Substitutions in a minibinder against a Mycoplasma YigZ family protein

The target, a YigZ family protein from Mycoplasma: MFELIIKKSTFIAFAYEVTSKSQVSEINQELWKLHPKAKHICYAYLIFENGRLEEKGDDNSEPKGSAGIPLLNLLKIQKRQNIAVFVIRYFGGILLGKNKLPGAYIKTASGALKILDNKL

The starting binder, 68 residues long: SRREELIDEFDEYEERDDDDDEELEPFLQQIYEVFAEEGGEEELESIISQGMSISTFIAILIAYLEDQ

Folding the sequences together gives this model.
């Protein structure tokens, strides 16, 4: 788990080793149960499953392209495989400009990925 | 180092409250020079850049440089 507070919004990221899309779906459901008051839970994954590389970025209700695709690109540029990263956002009363929002997701997710790497 | 200076400069940009993206093109050019000198150009080809703002693209590249 890695947490950042940016302009009073709280961003909490988790990174997981995963081998299937069903594991990602289970994690997503569990995170919503644990964080029912979150404004957004966005995620991305790269998974080698059934002989294919599966990839996705999910913005949840954030503006299109502002969270999920940036997170997916973070996984791709770092050459990750069998990884999912989730970022939970609680709105804190101060709007991040549209130009700064993706950076907040990326920075928080990068912190969680570094924590995962250190556990290996 | 030049890598560390660029990382620090982007952190300062992220803390500002303005939305002036036009200053970022020269900054992106400096980042490209680091990739050309130190490697990472092949990794750039793996990412989905269509429809991405310049500030988002820079954030991804900076995260890559921090991880190296």
């Amino acid at each position: 788990m890695f947490e950042l507070i940016i302009k009073k919004s709280t961003f909490i990221a988790f990174a997981y080793e995963v081998t299937s899309k069903s594991q990602v779906s289970e994690i997503n459901q569990e995170l919503w149960k644990l964080h029912p008051k979150a404004k957004h839970i966005c995620y991305a994954y790269l998974i080698f499953e059934n002989g294919r590389l599966e990839e996705k970025g999910d913005d949840n209700s954030e503006p299109k392209g502002s969270a999920g695709i940036p997170l997916l690109n973070l996984l791709k540029i770092q050459k990750r495989q069998n990884i999912a990263v989730f970022v939970i956002r609680y709105f804190g009363g101060i709007l991040l400009g549209k130009n700064k929002l993706p950076g907040a997701y990326i920075k928080t997710a990068s912190g969680a990925l570094k924590i995962l790497d250190n556990k290996l | 180092s030049r890598r560390e200076e660029l990382i620090d400069e982007f952190d300062e940009y992220e803390e500002r409250d303005d939305d002036d993206d036009e200053e970022l093109e020269p900054f992106l050019q400096q980042i490209y020079e680091v990739f050309a000198e130190e490697g990472g150009e092949e990794e750039l080809e793996s990412i989905i850049s269509q429809g991405m703002s310049i500030s988002t693209f820079i954030a991804i590249l900076i995260a890559y440089l921090e991880d190296q």

All structures and binding changes here were computed rather than measured, and each outcome reflects how a structure prediction model scored that mutant's interface.

The site had two parts. Target helices presented nonpolar P70, I77, P102 and I106 alongside polar N73, and these met binder helices 3 and 4 and the loop between them. Target loops presented K7, N99 and K100, which met the end of binder helix 1 and the acidic loop after it, largely through hydrogen bonds to the binder's backbone. Binder D11, D17 and E43 formed salt bridges with target K107, K7 and K79, respectively. Each mutant was made from, and compared with, the baseline: the best design up to that point.

Mutant 1. F10→H, in binder helix 1, underperformed the starting design in silico by a wide margin. F10 had made no consistent contact with the target, yet with histidine there the binder could not be placed reliably. The contacts did not explain this. Possibly the phenyl ring supported the binder's own fold in a way that a smaller, more polar ring could not.

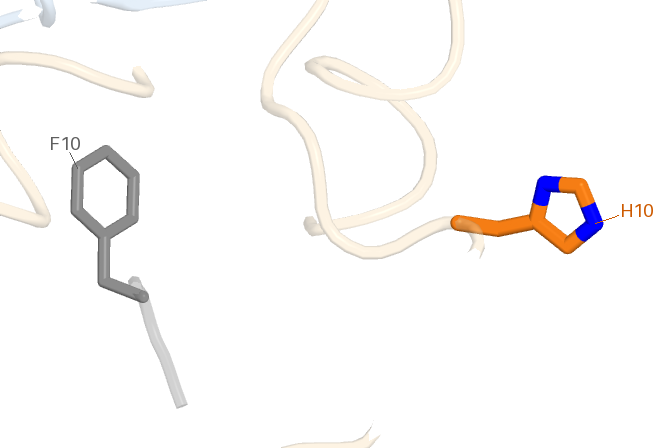
F10→H laid onto the earlier pose, with the old side chain gray and the new one orange; target residues, blue in close-ups, are too distant to be drawn here. Throughout, dashed lines are the polar contacts of just the one model drawn; some don't hold up in repeat predictions, and the text doesn't count them.

Mutant 2. I60→M, in helix 4, gave a far poorer predicted binder. Isoleucine had rested against target N73, I77 and I106, whereas the mutant had no trustworthy binding position. Both side chains are hydrophobic, so shape was the likelier problem: methionine is longer, unbranched and more flexible.

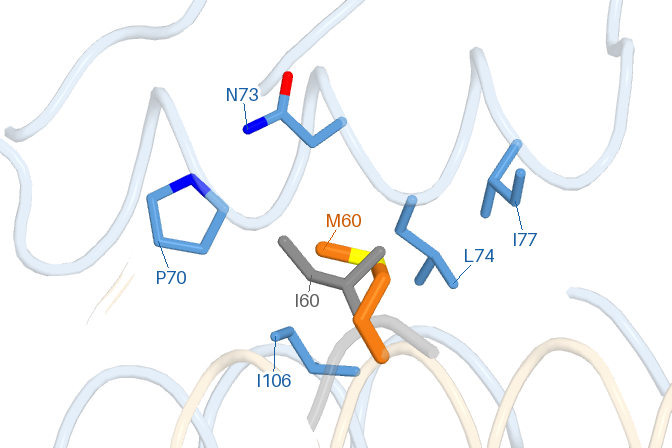
I60→M with target P70, N73, L74, I77 and I106.

Mutant 3. I60→L was level with the baseline by the score and was not kept. Leucine still touched target N73 and I106 but exchanged I77 for L74. Nearby, binder A59 gained contact with target I106, while binder T56 lost target P70. Taken with the methionine result, this suggested that the patch accepted compact, branched side chains.

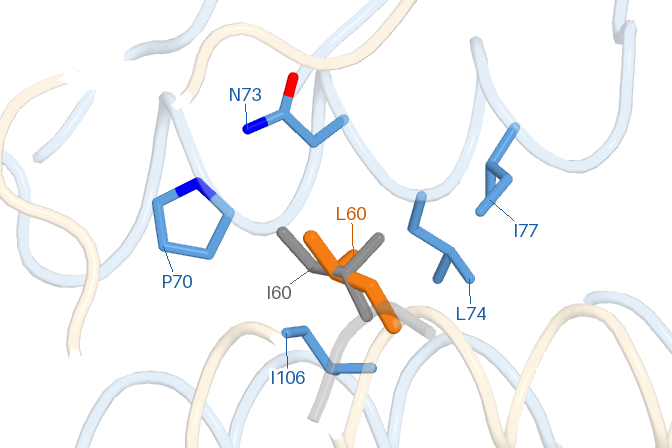
I60→L with target P70, N73, L74, I77 and I106.

Mutant 4. E43→Q, in helix 3, made no appreciable difference in silico, and E43 stayed. Glutamine, similar in shape to glutamate but uncharged, still lay against target I77 and K79 while giving up the salt bridge to K79. That charge pair apparently contributed little.

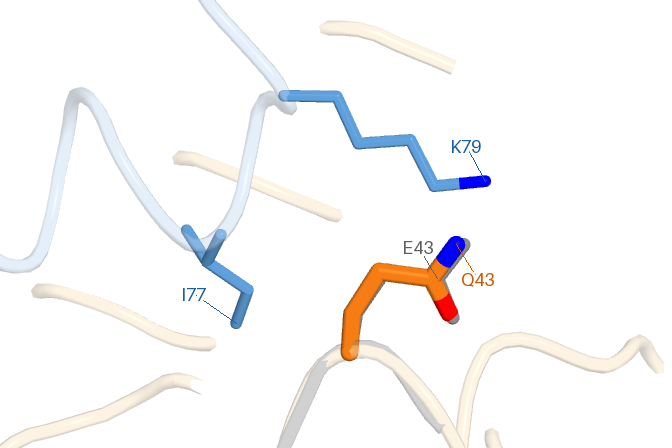
E43→Q with target I77 and K79.

Mutant 5. E15→D, in helix 1, was neither a better nor a poorer predicted binder and was set aside. Both acids only grazed target K7, so shortening the side chain had little to disturb. A hydrogen bond from binder D21 to target N99 disappeared without evident cost.

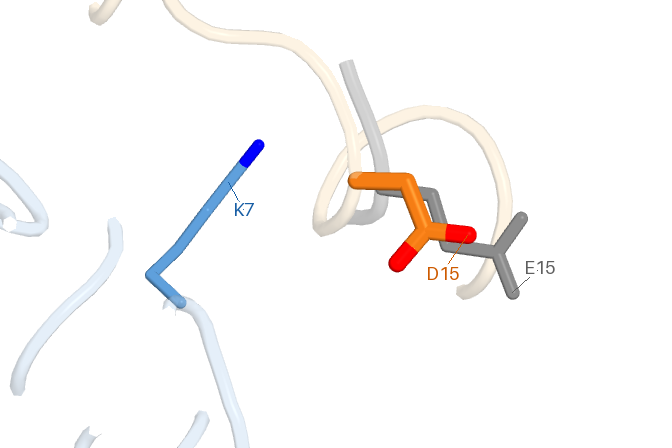
E15→D with target K7.

Mutant 6. E14→M, in helix 1, outperformed the starting design in silico and became the baseline. Glutamate had merely brushed target K100, G103 and K107, whereas methionine settled against K100, G103 and A104. Glycine, alanine and the hydrocarbon stem of lysine offer a fairly nonpolar surface, which probably suited methionine better than a carboxylate. New contacts also appeared elsewhere, including a salt bridge between binder E66 and target K107.

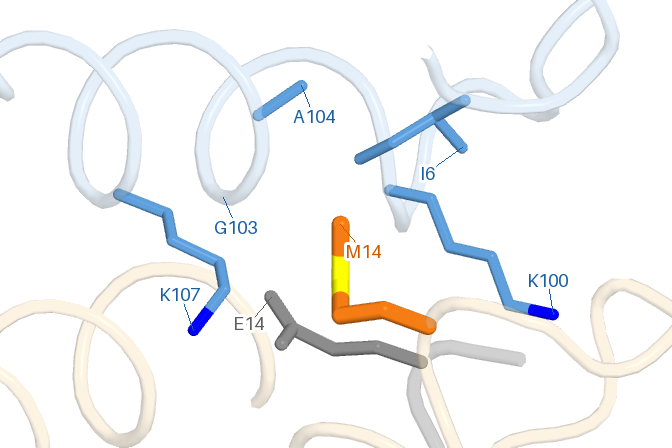
E14→M with target I6, K100, G103, A104 and K107.

Mutant 7. D11→M/M14→Y/M52→H was far inferior by the score and was dropped. In helix 1, D11 had paired with target K107 and M14 had covered target K100, G103 and A104, while loop residue M52 had touched target N73. The mutant yielded no dependable complex. Loss of the acid, the bulk of tyrosine or the polarity of histidine could each have contributed, and this mutant could not separate them.

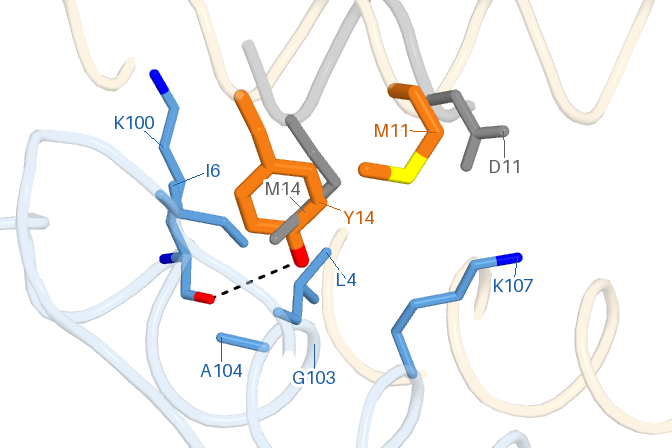
M14→Y and D11→M with target L4, I6, K100, G103, A104 and K107.

Mutant 8. S55→V, in helix 4, underperformed in silico, leaving the baseline unchanged. Serine had both touched target N99 and hydrogen-bonded to its backbone. Valine kept only the packing, and binder M14 lost contact with target A104. On this evidence alone, either the missing hydroxyl or the added bulk beside the target loop might have been responsible.

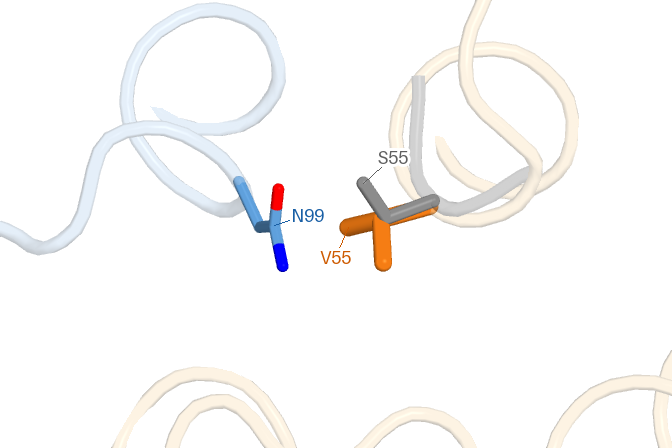
S55→V with target N99.

Mutant 9. D19→L, in the acidic loop, produced a poorer predicted binder and was discarded. The backbone of D19 had hydrogen-bonded to target N99, but leucine made no lasting contact. Backbone bonds from binder R16 to target K7 and from binder D18 to target K100 vanished too. Aspartate often stabilizes turns, so it may have held the loop in a shape that presented its backbone to the target.

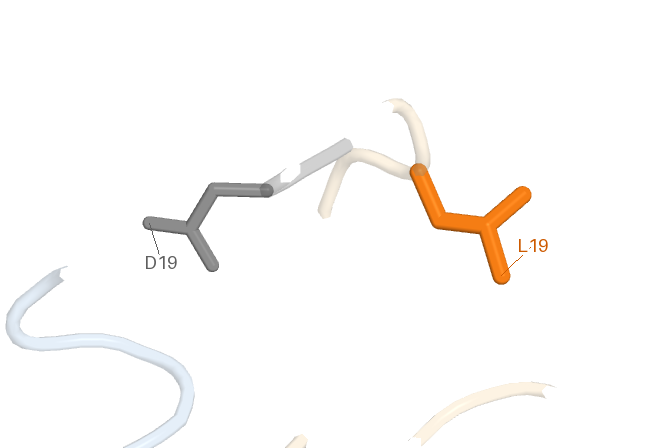
D19→L, with the old binder laid onto the new pose and no target residue near enough to draw.

Mutant 10. R16→W/M52→V/E66→I was inferior by the score and went no further. Loop position 16 kept its backbone bond to target K7 but lost the one to K100, and valine at 52 still met target N73. In helix 4, isoleucine gave up the bonds that E66 had made to target K107 and K114. Binder Y13 and D18 also lost backbone bonds to target K100. The thinning of that network was a plausible cause, though no single substitution could be blamed.

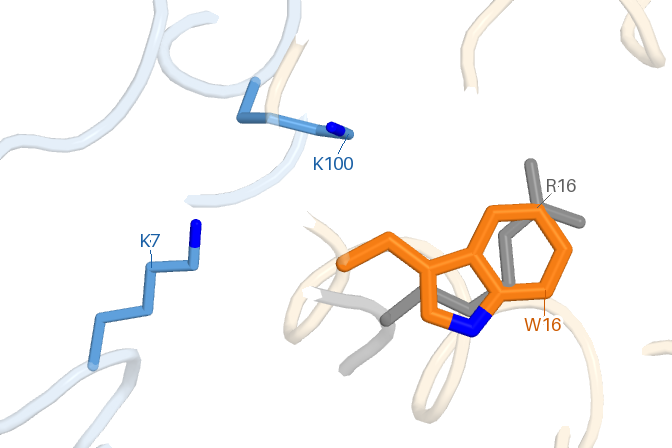
R16→W with target K7 and K100.

Mutant 11. D21→F, in the acidic loop, roughly matched the baseline in silico and was not adopted. The hydrogen bond to target N99 gave way to a glancing contact. Elsewhere, binder E43 lost its salt bridge to target K79, while binder D67 gained one to target K114 and binder M14 reached target I6. The gains and losses may have offset each other.

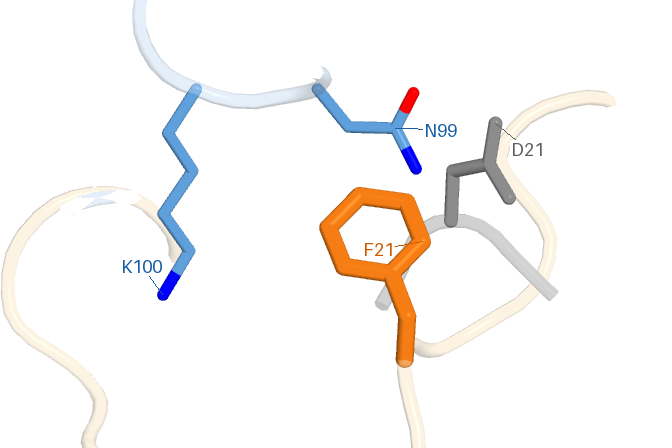
D21→F with target N99 and K100, the old binder laid onto the new pose.

Mutant 12. Y64→W, in helix 4, made a better predicted binder and joined E14→M in the baseline. Both rings lay on target I77, but with tryptophan present binder F35 reached I77 as well. Binder I48 gained contact with target I69, while the salt bridge from binder E66 to target K107 was lost. The larger indole probably helped to enclose this hydrophobic part of the target.

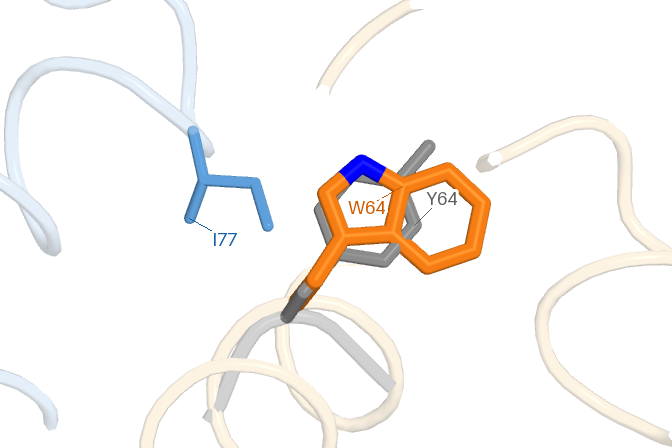
Y64→W with target I77.

Mutant 13. R16→A left the score essentially unchanged, so arginine remained. Alanine preserved the loop's backbone bond to target K7, though not the one to K100. Because the position interacted through its main chain, the long, charged side chain seemed dispensable.

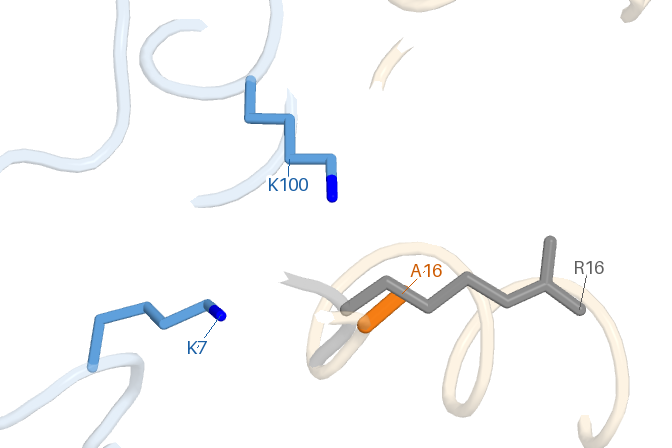
R16→A with target K7 and K100.

Mutant 14. D11→S, in helix 1, underperformed severely in silico and was rejected. The salt bridge to target K107 was gone, and neutral serine scarcely reached the lysine. Distant binder contacts with target I69, K76 and Q78 were lost as well. Unlike the pair tested in mutant 4, this charge pair appeared to anchor the binder, and its removal may also have contributed to the result of mutant 7.

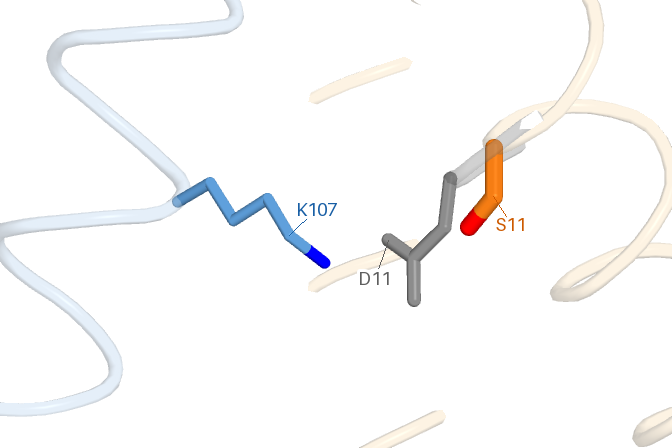
D11→S with target K107.

Mutant 15. S46→L/T56→A/I60→V was a comparable predicted binder and was not carried forward. In helix 3, position 46 traded a backbone bond to target K76 for packing against K76 and K79. In helix 4, alanine retained threonine's contacts with target P70 and P102, and valine retained those of isoleucine while adding target P70. This fitted a preference for branched side chains at 60, although opposing effects could have cancelled.

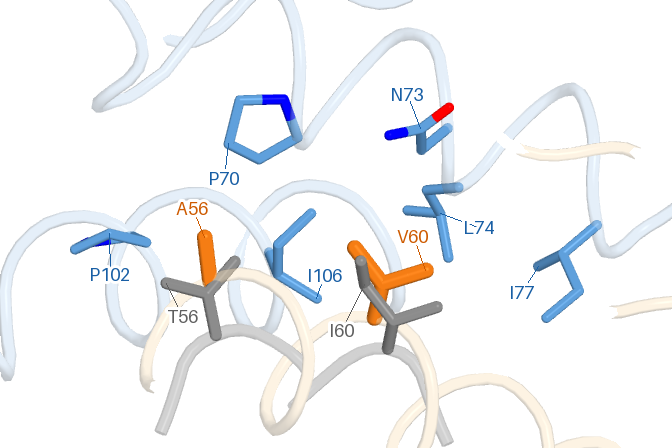
I60→V and T56→A with target P70, N73, L74, I77, P102 and I106.

Mutant 16. L24→I/F35→Y/S55→A proved inferior by the score, and the baseline stood. In helix 2, I24 gained contact with target N99, while Y35 lost the hold that phenylalanine had on target I77. A55 lay against target N99 and P102 without serine's hydrogen bond. The binder also shifted on the target, and its acidic loop lost bonds to target N99 and K100, so the cause was hard to assign.

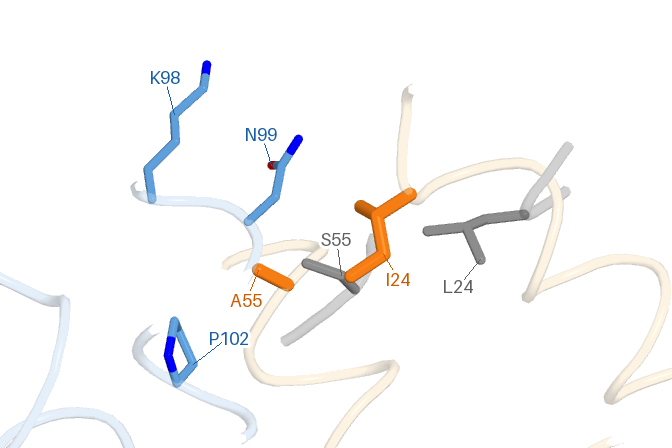
S55→A and L24→I with target K98, N99 and P102.

Mutant 17. Y13→F/S55→A/T56→A outperformed the baseline in silico, and all three substitutions were kept. In helix 1, F13 lost tyrosine's backbone bond to target K100 but rested on both N99 and K100. A55 replaced a hydrogen bond with packing against target N99, and A56 still met target P70 and P102. Binder D19 gained bonds to the backbone of target K98 and N99, and binder F10 reached target K107. Removing three hydroxyls may have eased burial of this surface, though no substitution was isolated. Since the serine's bond could be spared here, bulk became the likelier explanation for valine's result in mutant 8.

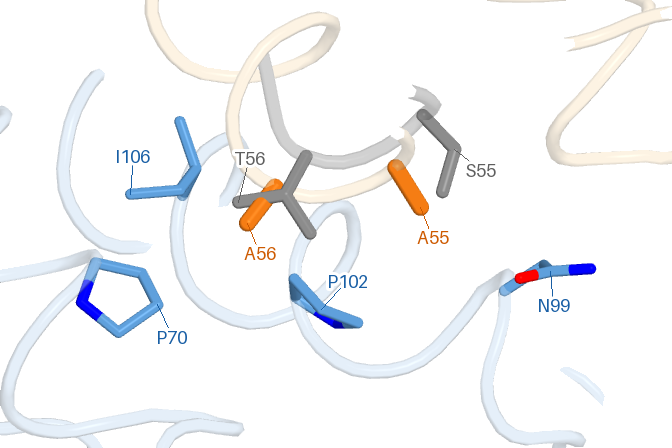
T56→A and S55→A with target P70, N99, P102 and I106.

The best design overall was mutant 17, which differed from the start by Y13→F/E14→M/S55→A/T56→A/Y64→W. It was far superior to the starting design by the score, and its interface was predicted with confidence.

Its sequence: SRREELIDEFDEFMERDDDDDEELEPFLQQIYEVFAEEGGEEELESIISQGMSIAAFIAILIAWLEDQ

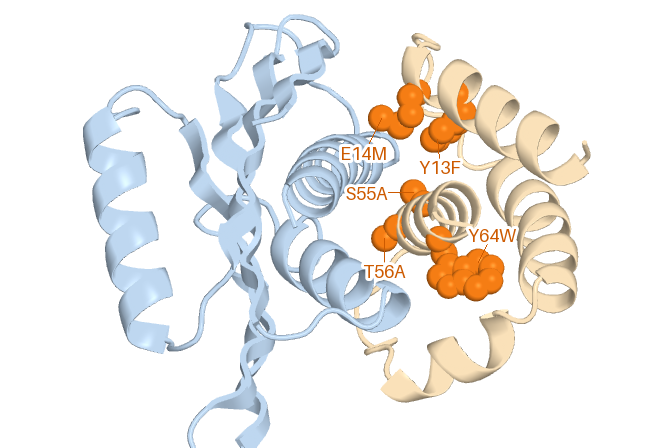
The final complex, with the target pale blue, the binder pale orange and side chains that differ from the start as orange spheres.

Against this target, the predictions favored an acid at binder position 11 to pair with target K107, and methionine at 14 to cover target K100, G103 and A104. They also favored aspartate at 19, within a loop that bonded to target K7, N99 and K100 largely through its backbone. Over the target's hydrophobic patch around I77 and I106, they favored a branched aliphatic residue at binder position 60 and tryptophan at 64. Phenylalanine at 13 with alanines at 55 and 56 was favored as a set, while binder positions 15, 16, 21 and 43 tolerated the single substitutions tried.

The changes to avoid, by the same predictions, were removing the binder's charge at 11 and placing histidine at 10, leucine at 19, valine at 55 or methionine at 60.